Researcher: The target is a bacterial PAS domain-containing protein, with this sequence: MTARPAFFDRLQGWWDGRAVGGRPPHRDALSPVEIMPMLPHLLMLDLTGPAPRVLWAGTAVKEALGGNPGDRPLDRTPLGGPEAVGALAHMIAEARPVEARLGGRPALLCPLADDNGAVTAALAGLAQPDP

The starting minibinder is: ASRRTRAAMLAAVLAIDNLLWDLAQYAPEEGELRRELENEWHRYFYLDSLRGLKALEKKARKIVAKAEKEFRARGGR

Modeller: Every structure here, and every gain, loss or tie, is computed rather than measured.

Researcher: Would the binder's D17L variant be preferred over the starting design for engaging the target?

Modeller: No, the starting design is predicted to bind far better. D17, on the binder's first helix, hydrogen-bonds to target T59 and forms a salt bridge with target K62. Leucine is similar in size but can do neither, and the variant cannot be reliably placed on the target.

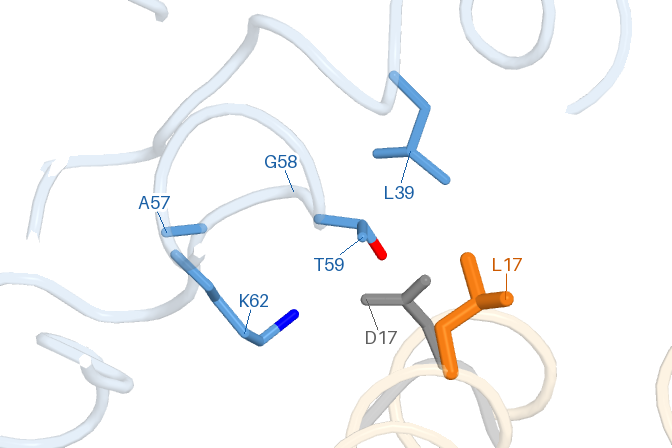
D17L is overlaid on the earlier pose, with the old side chain gray, the new one orange, and target L39, A57, G58, T59 and K62 blue. The close-ups each come from a single predicted structure, whose polar contacts are dashed; the text counts only contacts that most of the models share.

Researcher: Would D17I make the binder better?

Modeller: Probably not; it looks far worse. Isoleucine also gives up the polar links to target T59 and K62, and its branching near the backbone suits a helix less well than leucine's shape. No convincing complex emerges.

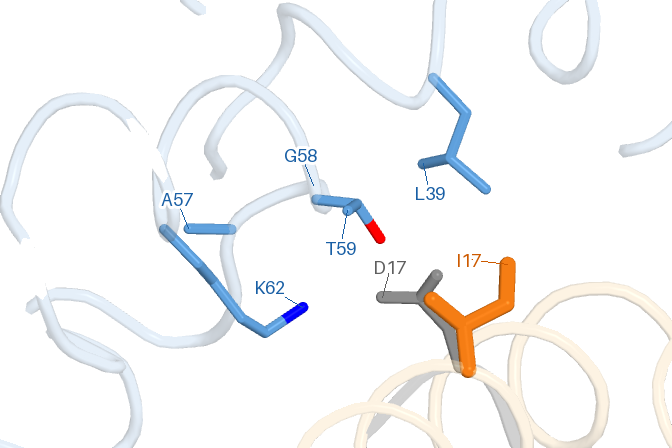
D17I is overlaid on the earlier pose beside target L39, A57, G58, T59 and K62.

Researcher: Does L14R confer improved recognition of the target?

Modeller: No, predicted recognition worsens sharply. Binder L14, on the first helix, rests against target L39 and W56. With arginine the binding mode becomes uncertain, probably because a charged group is costly to bury against these hydrophobic residues.

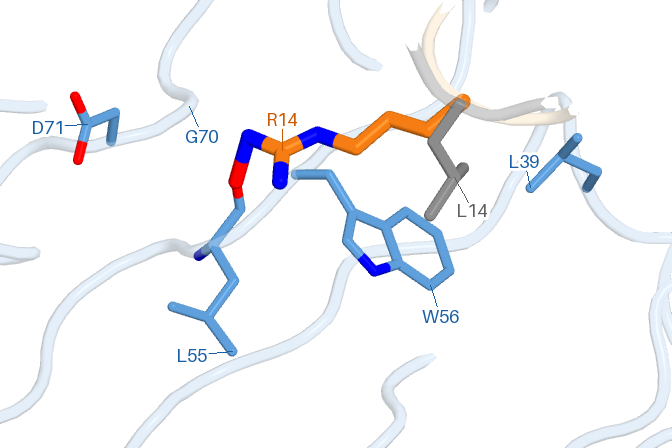
L14R is shown with target L39, L55, W56, G70 and D71.

Researcher: Would L14E, with the opposite charge, be preferred?

Modeller: No, the starting design is expected to bind much better. Glutamate also leaves the binder without a dependable placement. Since both charges fare badly, the patch at target L39 and W56 seems to need a nonpolar partner.

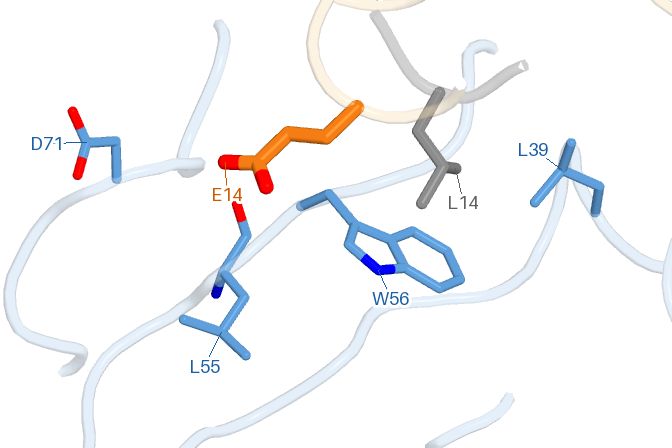
L14E is shown with target L39, L55, W56 and D71.

Researcher: Would L10P improve the binder?

Modeller: Probably not; it looks much worse. Binder L10 lies against target L30, whereas the proline variant has no well-defined fit. Proline lacks the backbone NH that a helix uses for hydrogen bonding, so it may distort the first helix as well as remove a hydrophobic contact.

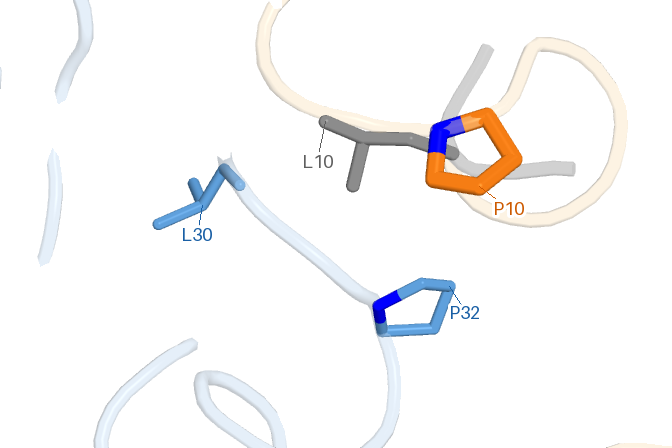
L10P is shown with target L30 and P32.

Researcher: Does N18Q improve recognition?

Modeller: No, modelled recognition falls steeply. N18, on the binder's first helix, hydrogen-bonds to target K62 and N68. Glutamine keeps the amide, yet gives no trustworthy complex. Its extra methylene may push that amide out of position for those partners.

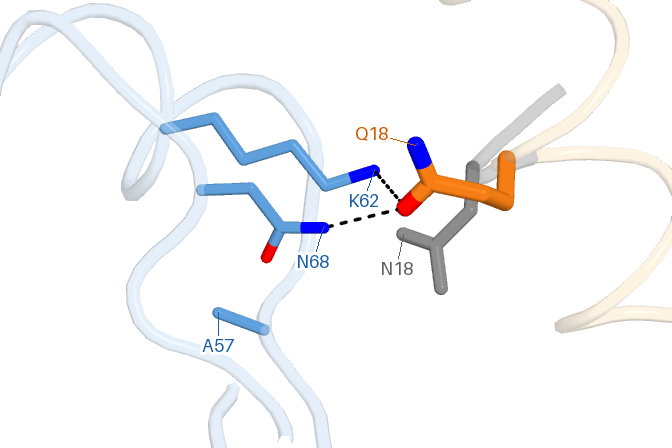
N18Q is shown with target A57, K62 and N68.

Researcher: Would N18D be preferred over the best design so far?

Modeller: No; neither is predicted to bind better. Aspartate keeps the hydrogen bond to target N68 and forms a salt bridge with target K62. It has the same reach as asparagine, which suggests that length matters more here than charge. The binder keeps N18.

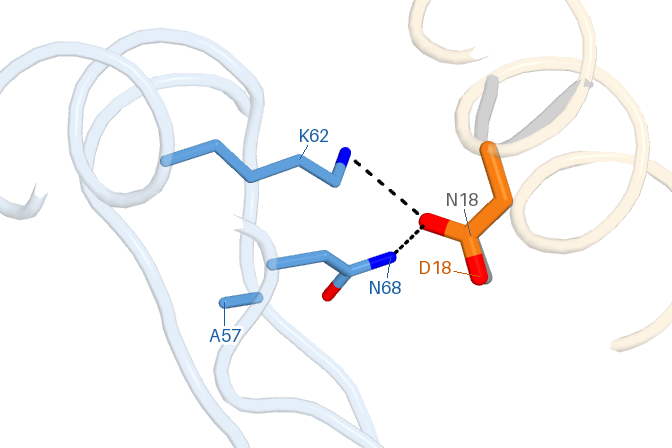
N18D is shown with target A57, K62 and N68.

Researcher: Would D17A make for a better binder?

Modeller: Probably not; it looks far worse. Alanine cannot replace the bonds to target T59 and K62, and the binder's position is left unresolved. Because alanine is small and favors helices, lost polar contacts explain the results at this position better than crowding does.

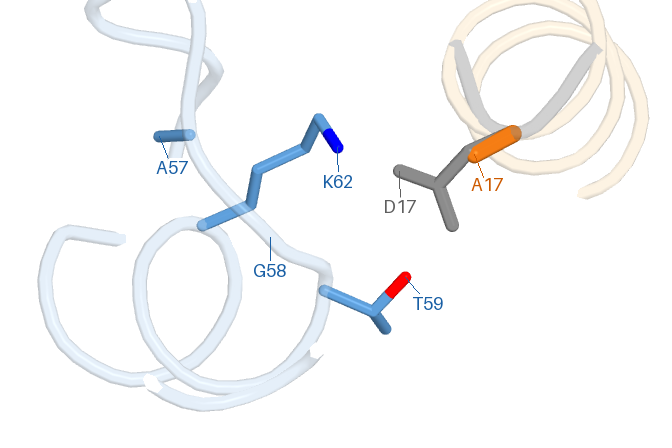
D17A is overlaid on the earlier pose beside target A57, G58, T59 and K62.

Researcher: Does L14G help the binder recognize the target?

Modeller: No, computed recognition is much poorer. Glycine has no side chain to cover target L39 and W56, and no reliable arrangement appears. Avoiding charge is apparently not enough, since the position also seems to need bulk. Glycine may loosen the helix too.

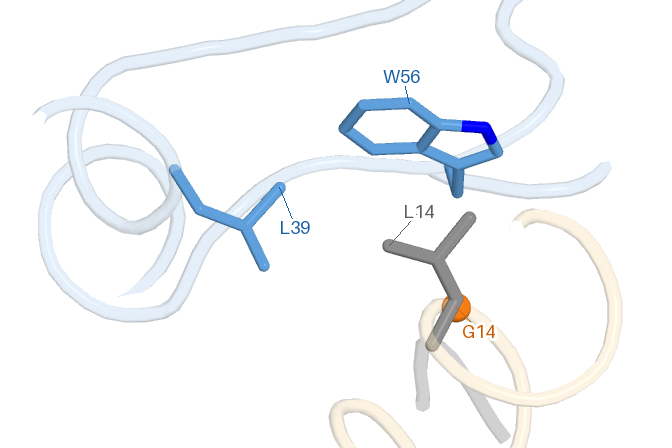
L14G is shown with target L39 and W56.

Researcher: Would the D17P variant be the better choice for engaging the target?

Modeller: No, the starting design is predicted to bind far better. Proline removes the carboxylate that meets target T59 and K62, and the docking is again uncertain. A kink in the helix could add to the damage.

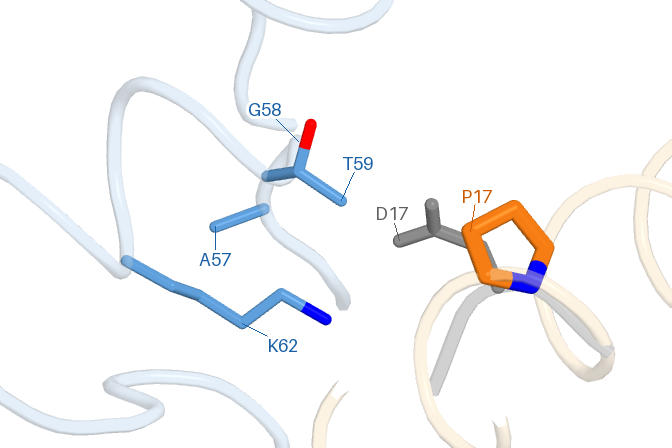
D17P is shown with target A57, G58, T59 and K62.

Researcher: Would W21L make the binder better?

Modeller: Probably not; it looks much worse. W21, on the binder's first helix, spreads across target K62, E63 and G67. Leucine yields no credible fit, perhaps because it cannot cover that surface as a broad, flat ring does. The starting design remains the best design so far.

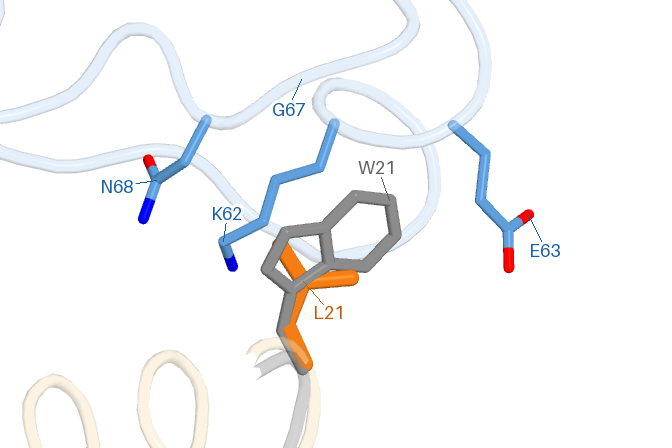
W21L is overlaid on the earlier pose beside target K62, E63, G67 and N68.

Researcher: Does L14F confer improved recognition?

Modeller: Yes, predicted recognition improves greatly. Where leucine touches target L39 and W56, phenylalanine sits against M44 and W56. A larger, aromatic side chain plausibly fills this hydrophobic patch better, which agrees with the poor results for arginine, glutamate and glycine.

Other contacts shift too. Binder A7 now meets target D28, binder V13 meets target P32, and binder D17 hydrogen-bonds to target W56, while binder W41 loses its contact with target M36. L14F is carried forward.

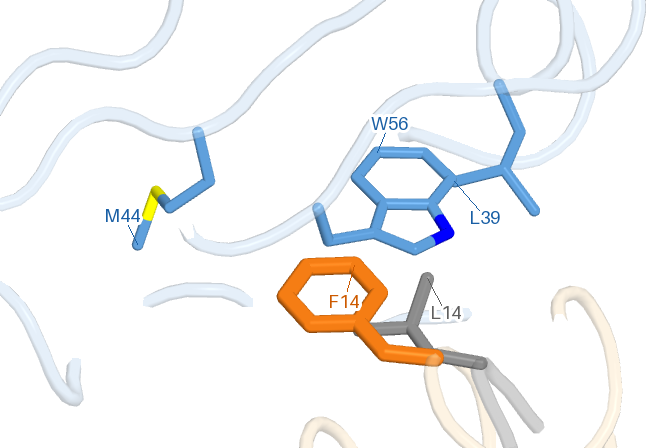
L14F is shown with target L39, M44 and W56.

Researcher: Would adding F45M be preferred over L14F alone?

Modeller: Yes, it is expected to bind far better. At this position on the binder's second helix, phenylalanine and methionine both nestle against target P32, M36 and L39, so the partners alone don't explain the gain. Flexible methionine may follow that surface more closely than a rigid ring. Binder R6 also gains a contact with target A29. L14F/F45M becomes the best design so far.

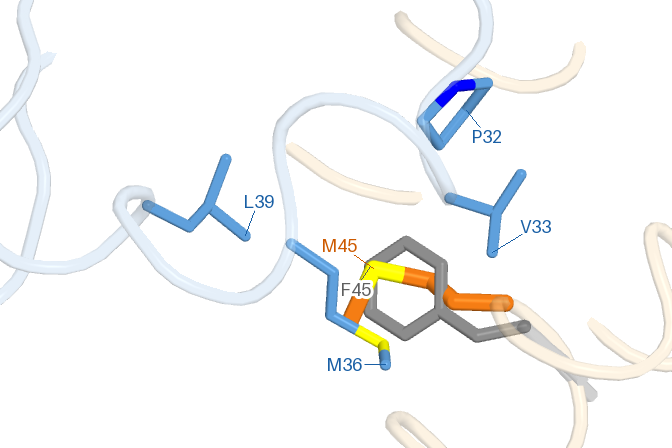
F45M is shown with target P32, V33, M36 and L39.

Researcher: Would H42D improve that design?

Modeller: Probably not; it looks far worse. H42, on the binder's second helix, only grazes target M36, and aspartate makes no lasting contact. Binder M45 loses its contact with target L39, although binder D17 gains a hydrogen bond to target T59. A negative charge may be unwelcome beside this hydrophobic patch, but the contacts don't fully explain so large a drop. H42 stays.

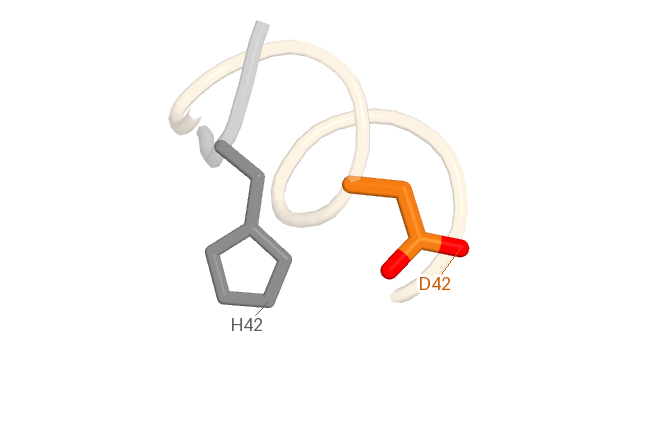
H42D is shown with the old binder overlaid on the new pose and no target residue near enough to draw.

Researcher: Does L23F give better recognition of the target?

Modeller: No; predicted recognition is essentially unaffected. Neither leucine nor phenylalanine at this position on the binder's first helix makes steady contact with the target, so the ring presumably has nothing to engage. The substitution is not kept.

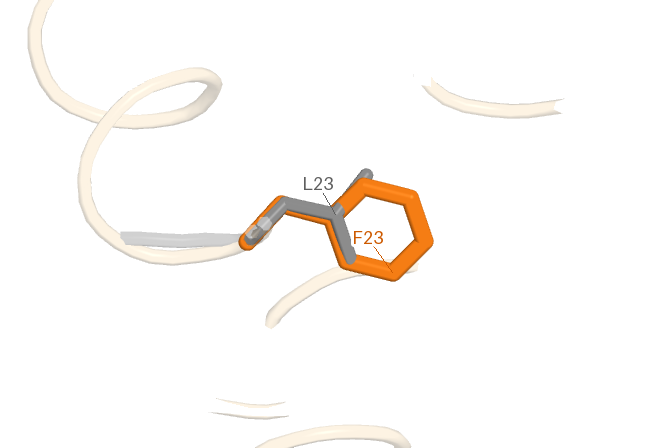
L23F is shown with no target residue near enough to draw.

Researcher: Would the D48Y variant be preferred over the best design so far?

Modeller: No, L14F/F45M is predicted to bind better without it. D48, in a binder loop, just brushes target S31, while tyrosine leans on target V33. Binder R6 moves its hydrogen bond from the backbone of target A29 to that of target D28, and binder D17 gains one to target T59. These changes don't clearly explain the decline, but the step shows that added contacts need not improve a design.

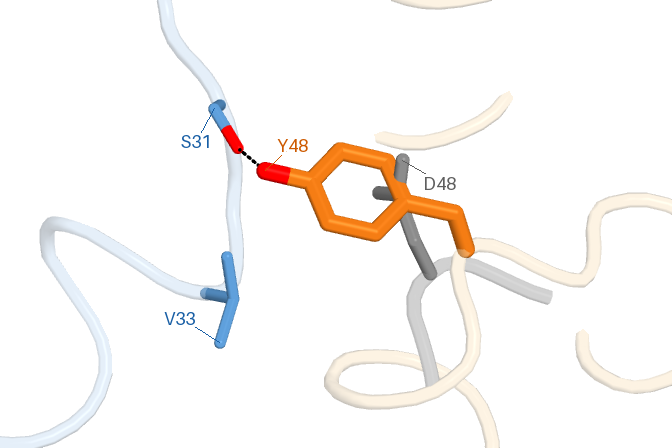
D48Y is shown with target S31 and V33.

Researcher: Which design is best overall?

Modeller: L14F/F45M ranks far above the starting design, and its interface is predicted with confidence. Its sequence is: ASRRTRAAMLAAVFAIDNLLWDLAQYAPEEGELRRELENEWHRYMYLDSLRGLKALEKKARKIVAKAEKEFRARGGR

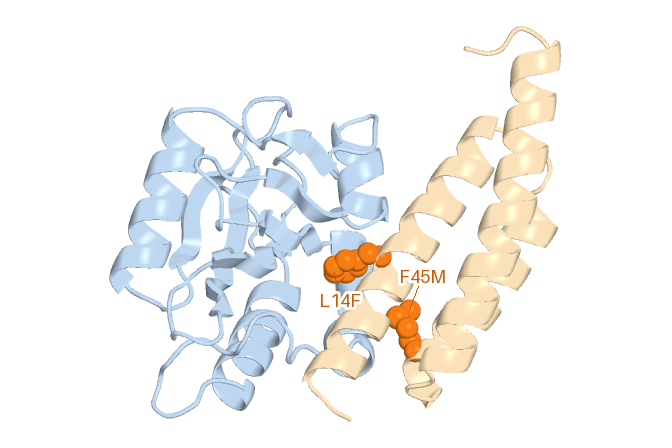
The whole final complex is shown with the target pale blue, the binder pale orange, and the substituted side chains F14 and M45 as orange spheres.

Researcher: What does this target want from a binder?

Modeller: The predictions favor a first helix that combines hydrophobic bulk with well-placed polar groups. Binder L10 covers target L30, an aromatic residue at binder position 14 meets target M44 and W56, and the broad ring of binder W21 lies over target K62, E63 and G67. Binder position 17 does best as aspartate, pairing with target K62 and hydrogen-bonding to target W56. Position 18 suits a short asparagine or aspartate facing target K62 and N68. Near the start of that helix, binder R3 and R6 contact the target's loops, though no substitution tests them.

On the binder's second helix, the predictions favor methionine over phenylalanine at position 45, against target P32, M36 and L39. In the binder, they argue against charge or glycine at 14, nonpolar residues at 17, the longer glutamine at 18, leucine at 21, aspartate at 42, tyrosine at 48, and proline at 10 or 17.